# Fitting a minibinder to RecO

This site on RecO, a bacterial DNA repair protein, mixes nonpolar side chains with charged and hydrogen-bonding groups across helices, strands and loops. A binder must cover the greasy parts while compensating any polar group that it strips of water.

Target sequence: MPIDQAEAIVLRTMNVGDQDKIAVFFSRDRGVLRGVAKGARKFGNRFGSSLEPMSVVRVFYYEKERRDLVTVSGCDLLESFFEIQAEPATAFLLTYFAELIEEFAPARAREEVLYRLLLSVLRCIKEGGDREFAGAYFEAWFLHANGLLPDLSGCRECRKPLASGWLAPRKDGAYCPTCAPLKKEEVPAETPAFLRWARKNPPPGVCAPPFAPADIAGIRRTLQAMIVYHMEREPRTLHVLKAK

Starting binder, 71 residues: MSEFSKLKLFFSVNYNLFLIVRKNLGIEDDDEIIELLFEIVKNYKGDIDSIYAYEAFFLDELQKKIEEKKK

Computed backbone of the complex, before any changes:
């Protein structure tokens, strides 16, 4: 059986039986790989810390005929992000990113772009970057990579530059307050500038942005509304917070 | 939700929750950590088939306990 390899980020693991794990890898060029890591629950196992969530690894695997799961033969740790997950807000954010990648990414999403995106925000946070900005940056590029990010810089009806406005009902543009057919999801005034900044700073170009935290929170609400609409359901990580 | 379903969810959680408890709540004993996490899972009322949903629930509940300790 030929052994394949891939550079990947571990999204999650699940215990199976008393000795094994299923690991979900987001590979740079092979998409999402799901594999059985036999013996991964044993003390002193050959995987060590490589299967911790958000680890960047080189995974060695082989496919068995007619199996949905690959068999993980080895896993070399390239870069660790375990320590930043000691902060619960960071762990939550990274769980949310994993959900978006595994469960909402269309098959034709640009997998390498999303891989570089995830890696860049992981490094940004590890270097002390702001979590809210990393969230907004990820959400904007996630929508963009999936072809779902419309031009929000001008009113869809009157064409005037948009100061603040309202998302179109089908999330394919925005309207000024005068033209808006429905005033439900706000588009804060800073949104077009943020999106232009992000476009000029593609992955791995995330760095300290010239935006106030309060502006970022509003922009995130706008982007999340678009994600929910186009994915036809709310991400379960976001739903848990709203159930309060 | 049945106790069996809650145990299934509990055994699906990642080791990073142990790190969070140690670093933020100062609990070093693994058995105490397990008891805390099991207490949290007993209150989970969400979708049993979504690993992301219950990990998010655990993280949210741990954040609440961390904030309570600081008061």
């Amino acid at each position: 059986m030929p052994i394949d390899q891939a550079e990947a980020i571990v999204l999650r693991t699940m215990n199976v039986g008393d000795q094994d794990k299923i690991a979900v890898f987001f590979s740079r060029d092979r998409g999402v790989l799901r594999g059985v890591a036999k013996g991964a629950r044993k003390f002193g196992n050959r995987f060590g810390s490589s299967l911790e969530p958000m680890s960047v690894v080189r995974v060695f695997y082989y496919e068995k005929e007619r199996r949905d799961l690959v068999t993980v033969s080895g896993c070399d740790l390239l870069e660790s992000f375990f320590e930043i997950q000691a902060e619960p807000a960071t762990a939550f954010l990274l769980t949310y990113f994993a959900e978006l990648i595994e469960e909402f990414a269309p098959a034709r999403a640009r997998e390498e772009v999303l891989y570089r995106l995830l890696l860049s925000v992981l490094r940004c946070i590890k270097e002390g970057g702001d979590r809210e900005f990393a969230g907004a940056y990820f959400e904007a590029w996630f929508l963009h990579a999936n072809g779902l990010l419309p031009d929000l810089s001008g009113c869809r009806e009157c064409r005037k530059p948009l100061a603040s406005g309202w998302l179109a009902p089908r999330k394919d543009g925005a309207y000024c307050p005068t033209c808006a057919p429905l005033k439900k999801e706000e588009v804060p005034a800073e949104t077009p500038a943020f999106l232009r900044w992000a476009r000029k700073n593609p992955p791995p170009g995330v760095c300290a942005p010239p935006f106030a935290p309060a502006d970022i929170a509003g922009i995130r609400r706008t982007l999340q509304a678009m994600i929910v609409y186009h994915m036809e359901r709310e991400p379960r990580t976001l739903h848990v917070l709203k159930a309060k | 939700m049945s106790e069996f379903s809650k145990l299934k969810l509990f055994f699906s959680v990642n080791y990073n929750l142990f790190l969070i408890v140690r670093k933020n709540l100062g609990i070093e004993d693994d058995d105490e950590i397990i008891e805390l996490l099991f207490e949290i899972v007993k209150n989970y009322k969400g979708d049993i088939d979504s690993i992301y949903a219950y990990e998010a629930f655990f993280l949210d509940e741990l954040q609440k306990k961390i904030e309570e300790k600081k008061k």

All structures and outcomes here are computed predictions, and none has been checked by experiment. Each mutant is built on the current lead, initially the starting binder, and compared with it.

## A53L

Binder Ala53, in helix 4, rests against target Arg236. Leucine brings a large predicted loss and is dropped. The mutant cannot be placed reliably, but the larger side chain probably lacks room.

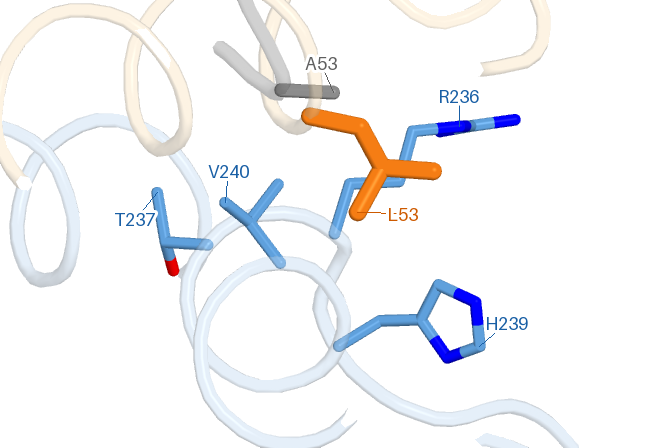
A53L overlaid on the lead's pose near target Arg236 and Val240, with the old side chain gray, the new one orange and target residues blue. Each close-up shows one of several predicted models, with close polar atoms joined by dashes; only those that persist from model to model count as bonds in the text.

## L19F + I20F + A56S

In binder helix 2, Leu19 touches target Phe82 and Ala86, and Ile20 touches Ala86 and Pro88. Ala56, in helix 4, meets target Phe92, Thr237 and Val240. The mutant ranks far worse, with no dependable pose. Aromatic bulk or a buried hydroxyl could be responsible.

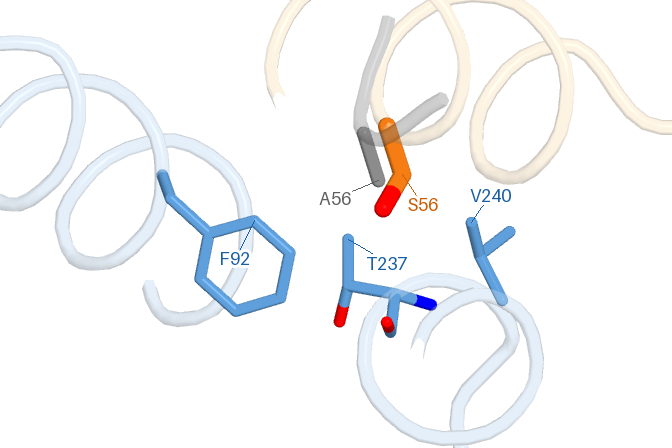
A56S overlaid on the lead's pose, with target Phe92, Thr237 and Val240.

## S12M + Y15S + E55K

Binder Ser12 (helix 1) grazes target Thr13, Tyr15 (helix 2) lies against target Phe82, and Glu55 (helix 4) skims target Thr95. The modelled interaction gets much stronger, making this the current lead.

Met12 now contacts target Met14, Ser15 hydrogen-bonds to Glu52, and Lys55 leans on Thr95. Both the added packing and the small hydrogen-bond donor may help, but their shares cannot be separated.

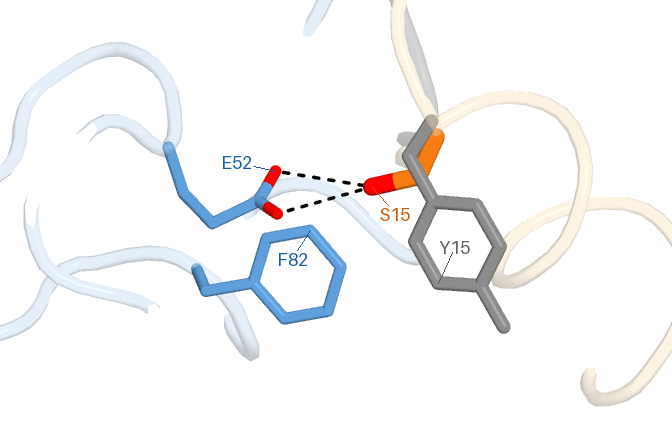
Y15S beside target Glu52 and Phe82.

## N16A

Asn16, in binder helix 2, touches target Phe82 and hydrogen-bonds to Gln85. The result is a predicted loss, so asparagine stays. Alanine hardly reaches either partner, suggesting that the amide's bond and packing both contribute.

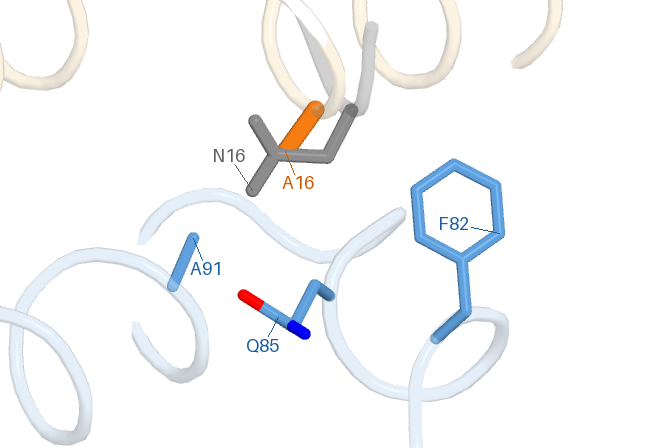
N16A with target Phe82, Gln85 and Ala91.

## A56D + L59M

Binder Ala56 sits against target Phe92, Thr237 and Val240, while Leu59, a helical turn away, contacts Ala91 and Phe92. This pair ranks far worse and yields no trustworthy complex. Burying a carboxylate is a plausible cost, although methionine may also fit poorly.

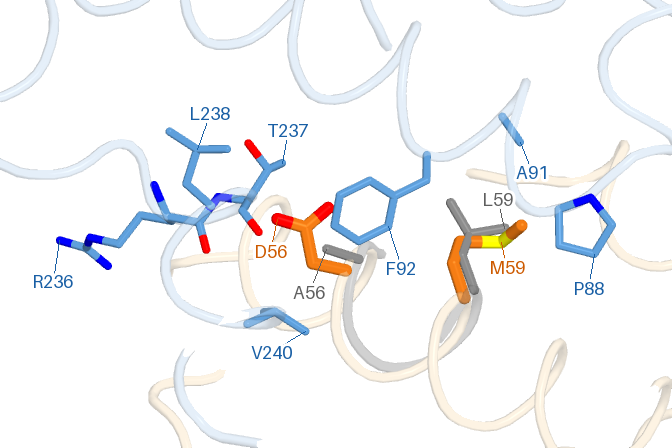
A56D + L59M overlaid on the lead's pose, near target Ala91, Phe92, Thr237 and Val240.

## L59M + K64E

The same replacement of Leu59 now accompanies a charge reversal at binder Lys64, which brushes target Lys244. Again the predicted loss is large, and the binder's placement is uncertain. Suspicion falls on the shared L59M, perhaps because leucine's branched shape suits target Ala91 and Phe92, but neither mutant isolates it.

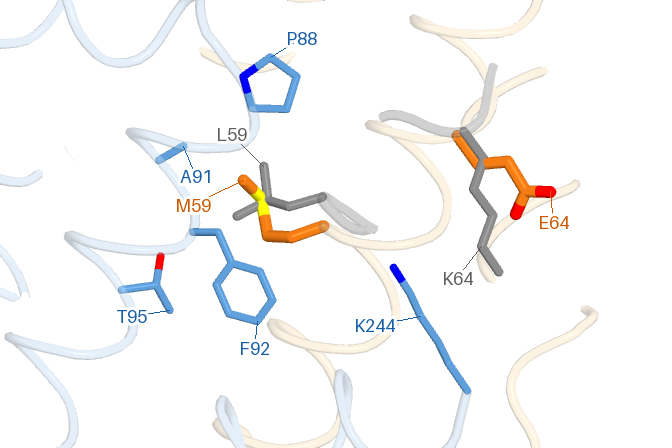
L59M + K64E overlaid on the lead's pose, near target Ala91, Phe92 and Lys244.

## A53G + D60L

In binder helix 4, Ala53 contacts target Arg236, while Asp60 touches Val240 and forms a salt bridge with Lys244. The mutant ranks better, and both edits carry forward.

Gly53 makes only glancing contacts, whereas Leu60 nestles against target Phe92, Val240 and Leu241. Covering this nonpolar patch may be worth more than a salt bridge competing with water, though glycine could also ease crowding.

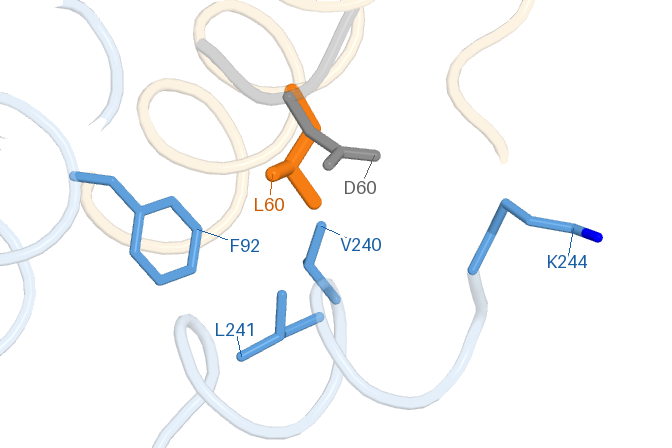
D60L among target Phe92, Val240, Leu241 and Lys244.

## L19K + S50D

Binder Leu19 lies on target Phe82 and Ala86, and Ser50, in a binder loop, touches target Arg236. The modelled interaction gets weaker, so the current lead stands.

Lys19 forms a salt bridge with target Glu83, and Asp50 forms one with Arg236. However, binder Lys23 loses its own bridge to Glu83, and Ile51 loses its packing against target Arg12. Lys19 may merely displace an existing ion pair while putting charge on a nonpolar patch.

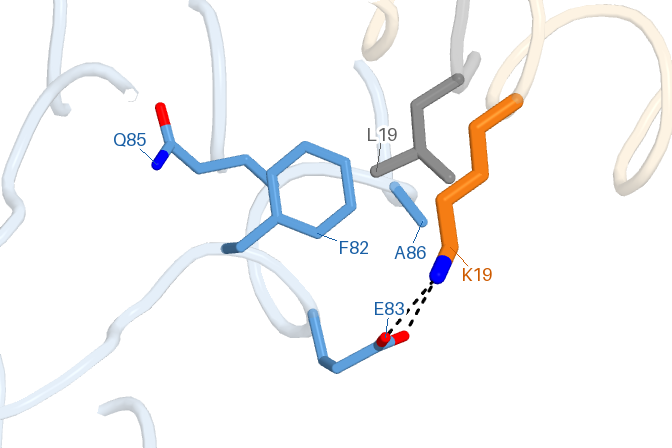
L19K beside target Phe82, Glu83 and Ala86.

## N24Q

Asn24, in binder helix 2, hydrogen-bonds to the backbone of target Ala86. The ranking is essentially unchanged, and asparagine remains. Glutamine keeps that bond and adds one to target Glu87, a benefit possibly offset by ordering a longer side chain.

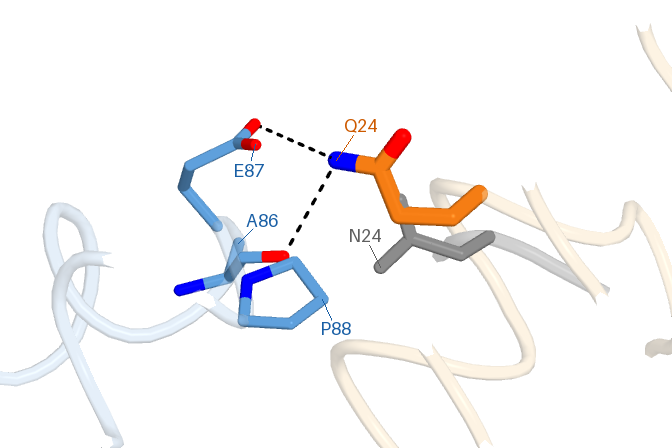
N24Q with target Ala86, Glu87 and Pro88.

## M12I

Binder Met12 rests on Met14 in a target strand. Isoleucine ranks about level and is not adopted. It has no persistent target contact, so the methionine's packing appears dispensable.

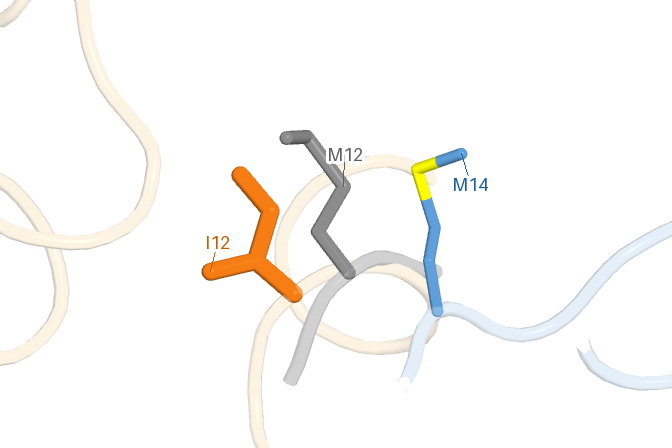
M12I near target Met14.

## F11L + V13T + I51L

Phe11 and Val13, in binder helix 1, graze target Asn15, and Ile51, in helix 4, contacts target Arg12. No clear predicted change follows, leaving the current lead in place. Leu11 has no lasting contact, binder Thr13 meets target Thr13 and Met14, and Leu51 scarcely reaches Arg12. Small gains and losses may cancel.

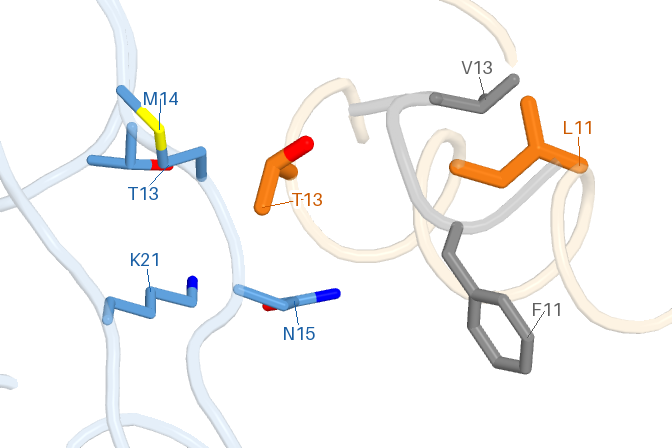
F11L + V13T near target Thr13, Met14 and Asn15, with the old binder overlaid on the new pose.

## M12V + K64A

Binder Met12 contacts target Met14, while Lys64 has no steady partner in the current lead. The mutant ranks about the same and is set aside. Val12 brushes target Asn15, Ala64 stays unengaged, and binder Lys23 loses its bridge to target Glu83. Neither replaced side chain seems essential.

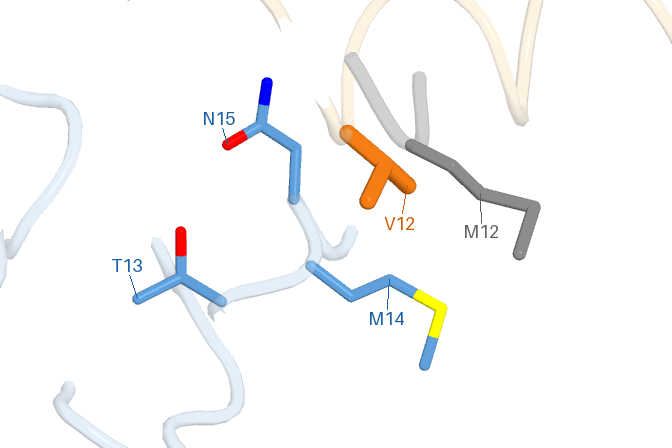
M12V beside target Thr13, Met14 and Asn15.

## L9N

Leu9, in binder helix 1, makes no consistent contact with RecO. Asparagine delivers a predicted gain and joins the current lead.

Asn9 hydrogen-bonds to target Asn15 and Arg41. Binder Val13 also settles onto target Thr13 and Met14, and Asn16 onto Gln85, although the Lys23 salt bridge and Ile51 packing are lost. The amide probably anchors helix 1 to polar groups that leucine cannot satisfy.

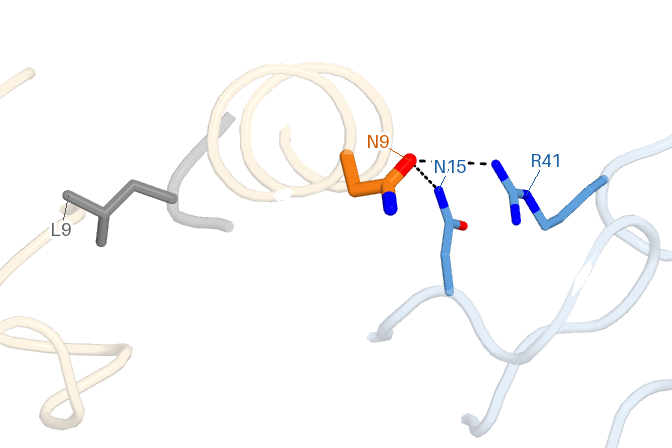
L9N with target Asn15 and Arg41, the old binder overlaid on the new pose.

## S50D + F58I

Binder Ser50 touches target Arg236, and Phe58, in helix 4, has no stable target contact. The modelled interaction gets stronger, and both edits are kept.

Asp50 adds a salt bridge to Arg236, Ile58 remains unengaged, and binder Tyr52 loses its packing against target Arg12. Charge pairing is the likelier explanation, though Ile58 could act through the binder's fold. This hints that L19K caused the earlier loss alongside S50D.

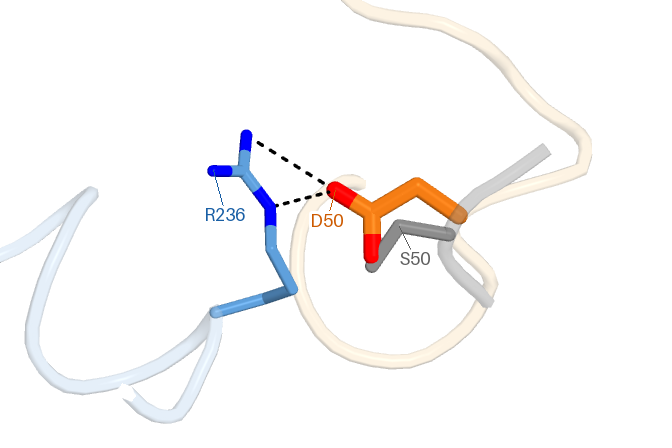
S50D beside target Arg236.

## I51R + A56E

Binder Ile51 now only skims target Arg12, while Ala56 still meets Phe92, Thr237 and Val240. The mutant ranks far worse and is dropped.

Arg51 pairs with target Glu102 and Glu103 but approaches the positive Arg12 and Arg34. Glu56 hydrogen-bonds to target Thr237 and the Tyr96 backbone, while binder Tyr52 and Leu60 lose their packing against Glu103 and Val240, respectively. Repulsion and charge burial probably outweigh the new bonds.

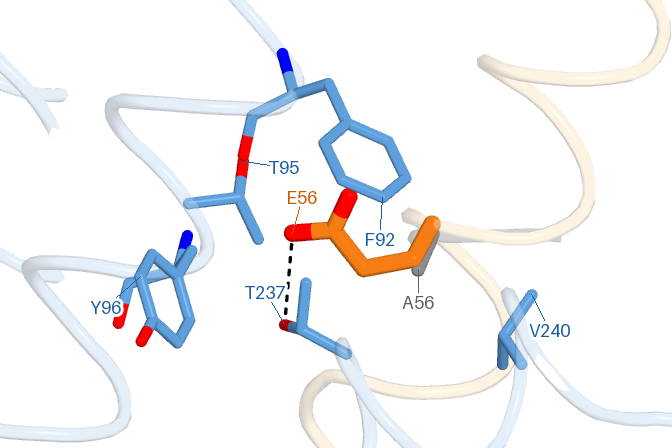
A56E among target Phe92, Tyr96, Thr237 and Val240.

## What RecO wants from a binder

The best design carries L9N + S12M + Y15S + S50D + A53G + E55K + F58I + D60L. It ranks far better than the start, and its interface is confidently predicted.

Final sequence: MSEFSKLKNFFMVNSNLFLIVRKNLGIEDDDEIIELLFEIVKNYKGDIDDIYGYKAFILLELQKKIEEKKK

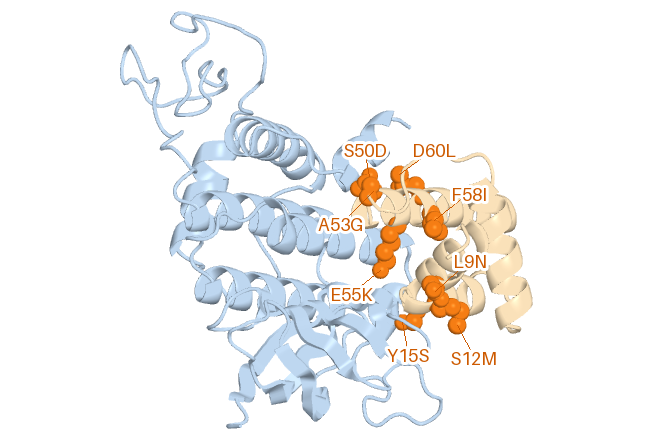
The final complex, with the target pale blue, the binder pale orange and side chains that differ from the start as orange spheres.

The predictions favor a nonpolar core in which binder Ala56, Leu59 and Leu60 surround target Phe92, while Leu19 and Ile20 cover target Phe82, Ala86 and Pro88. Binder Tyr52, never varied, lies along a target helix and hydrogen-bonds to Glu102.

Around this core they favor short polar side chains with specific partners: binder Asn9 with target Asn15 and Arg41, Asn16 with Gln85, and probably Ser15 with Glu52 and Asp50 with Arg236. Binder positions 12 and 24 tolerate the conservative swaps tried.

They disfavor bulk at binder position 53 and trimming Asn16 to alanine. Combined edits also cast doubt on polar or charged residues at 56, methionine at 59, lysine at 19, arginine at 51 and aromatics at 19 and 20. An added salt bridge or hydrogen bond does not guarantee a predicted gain, especially where it disturbs packing.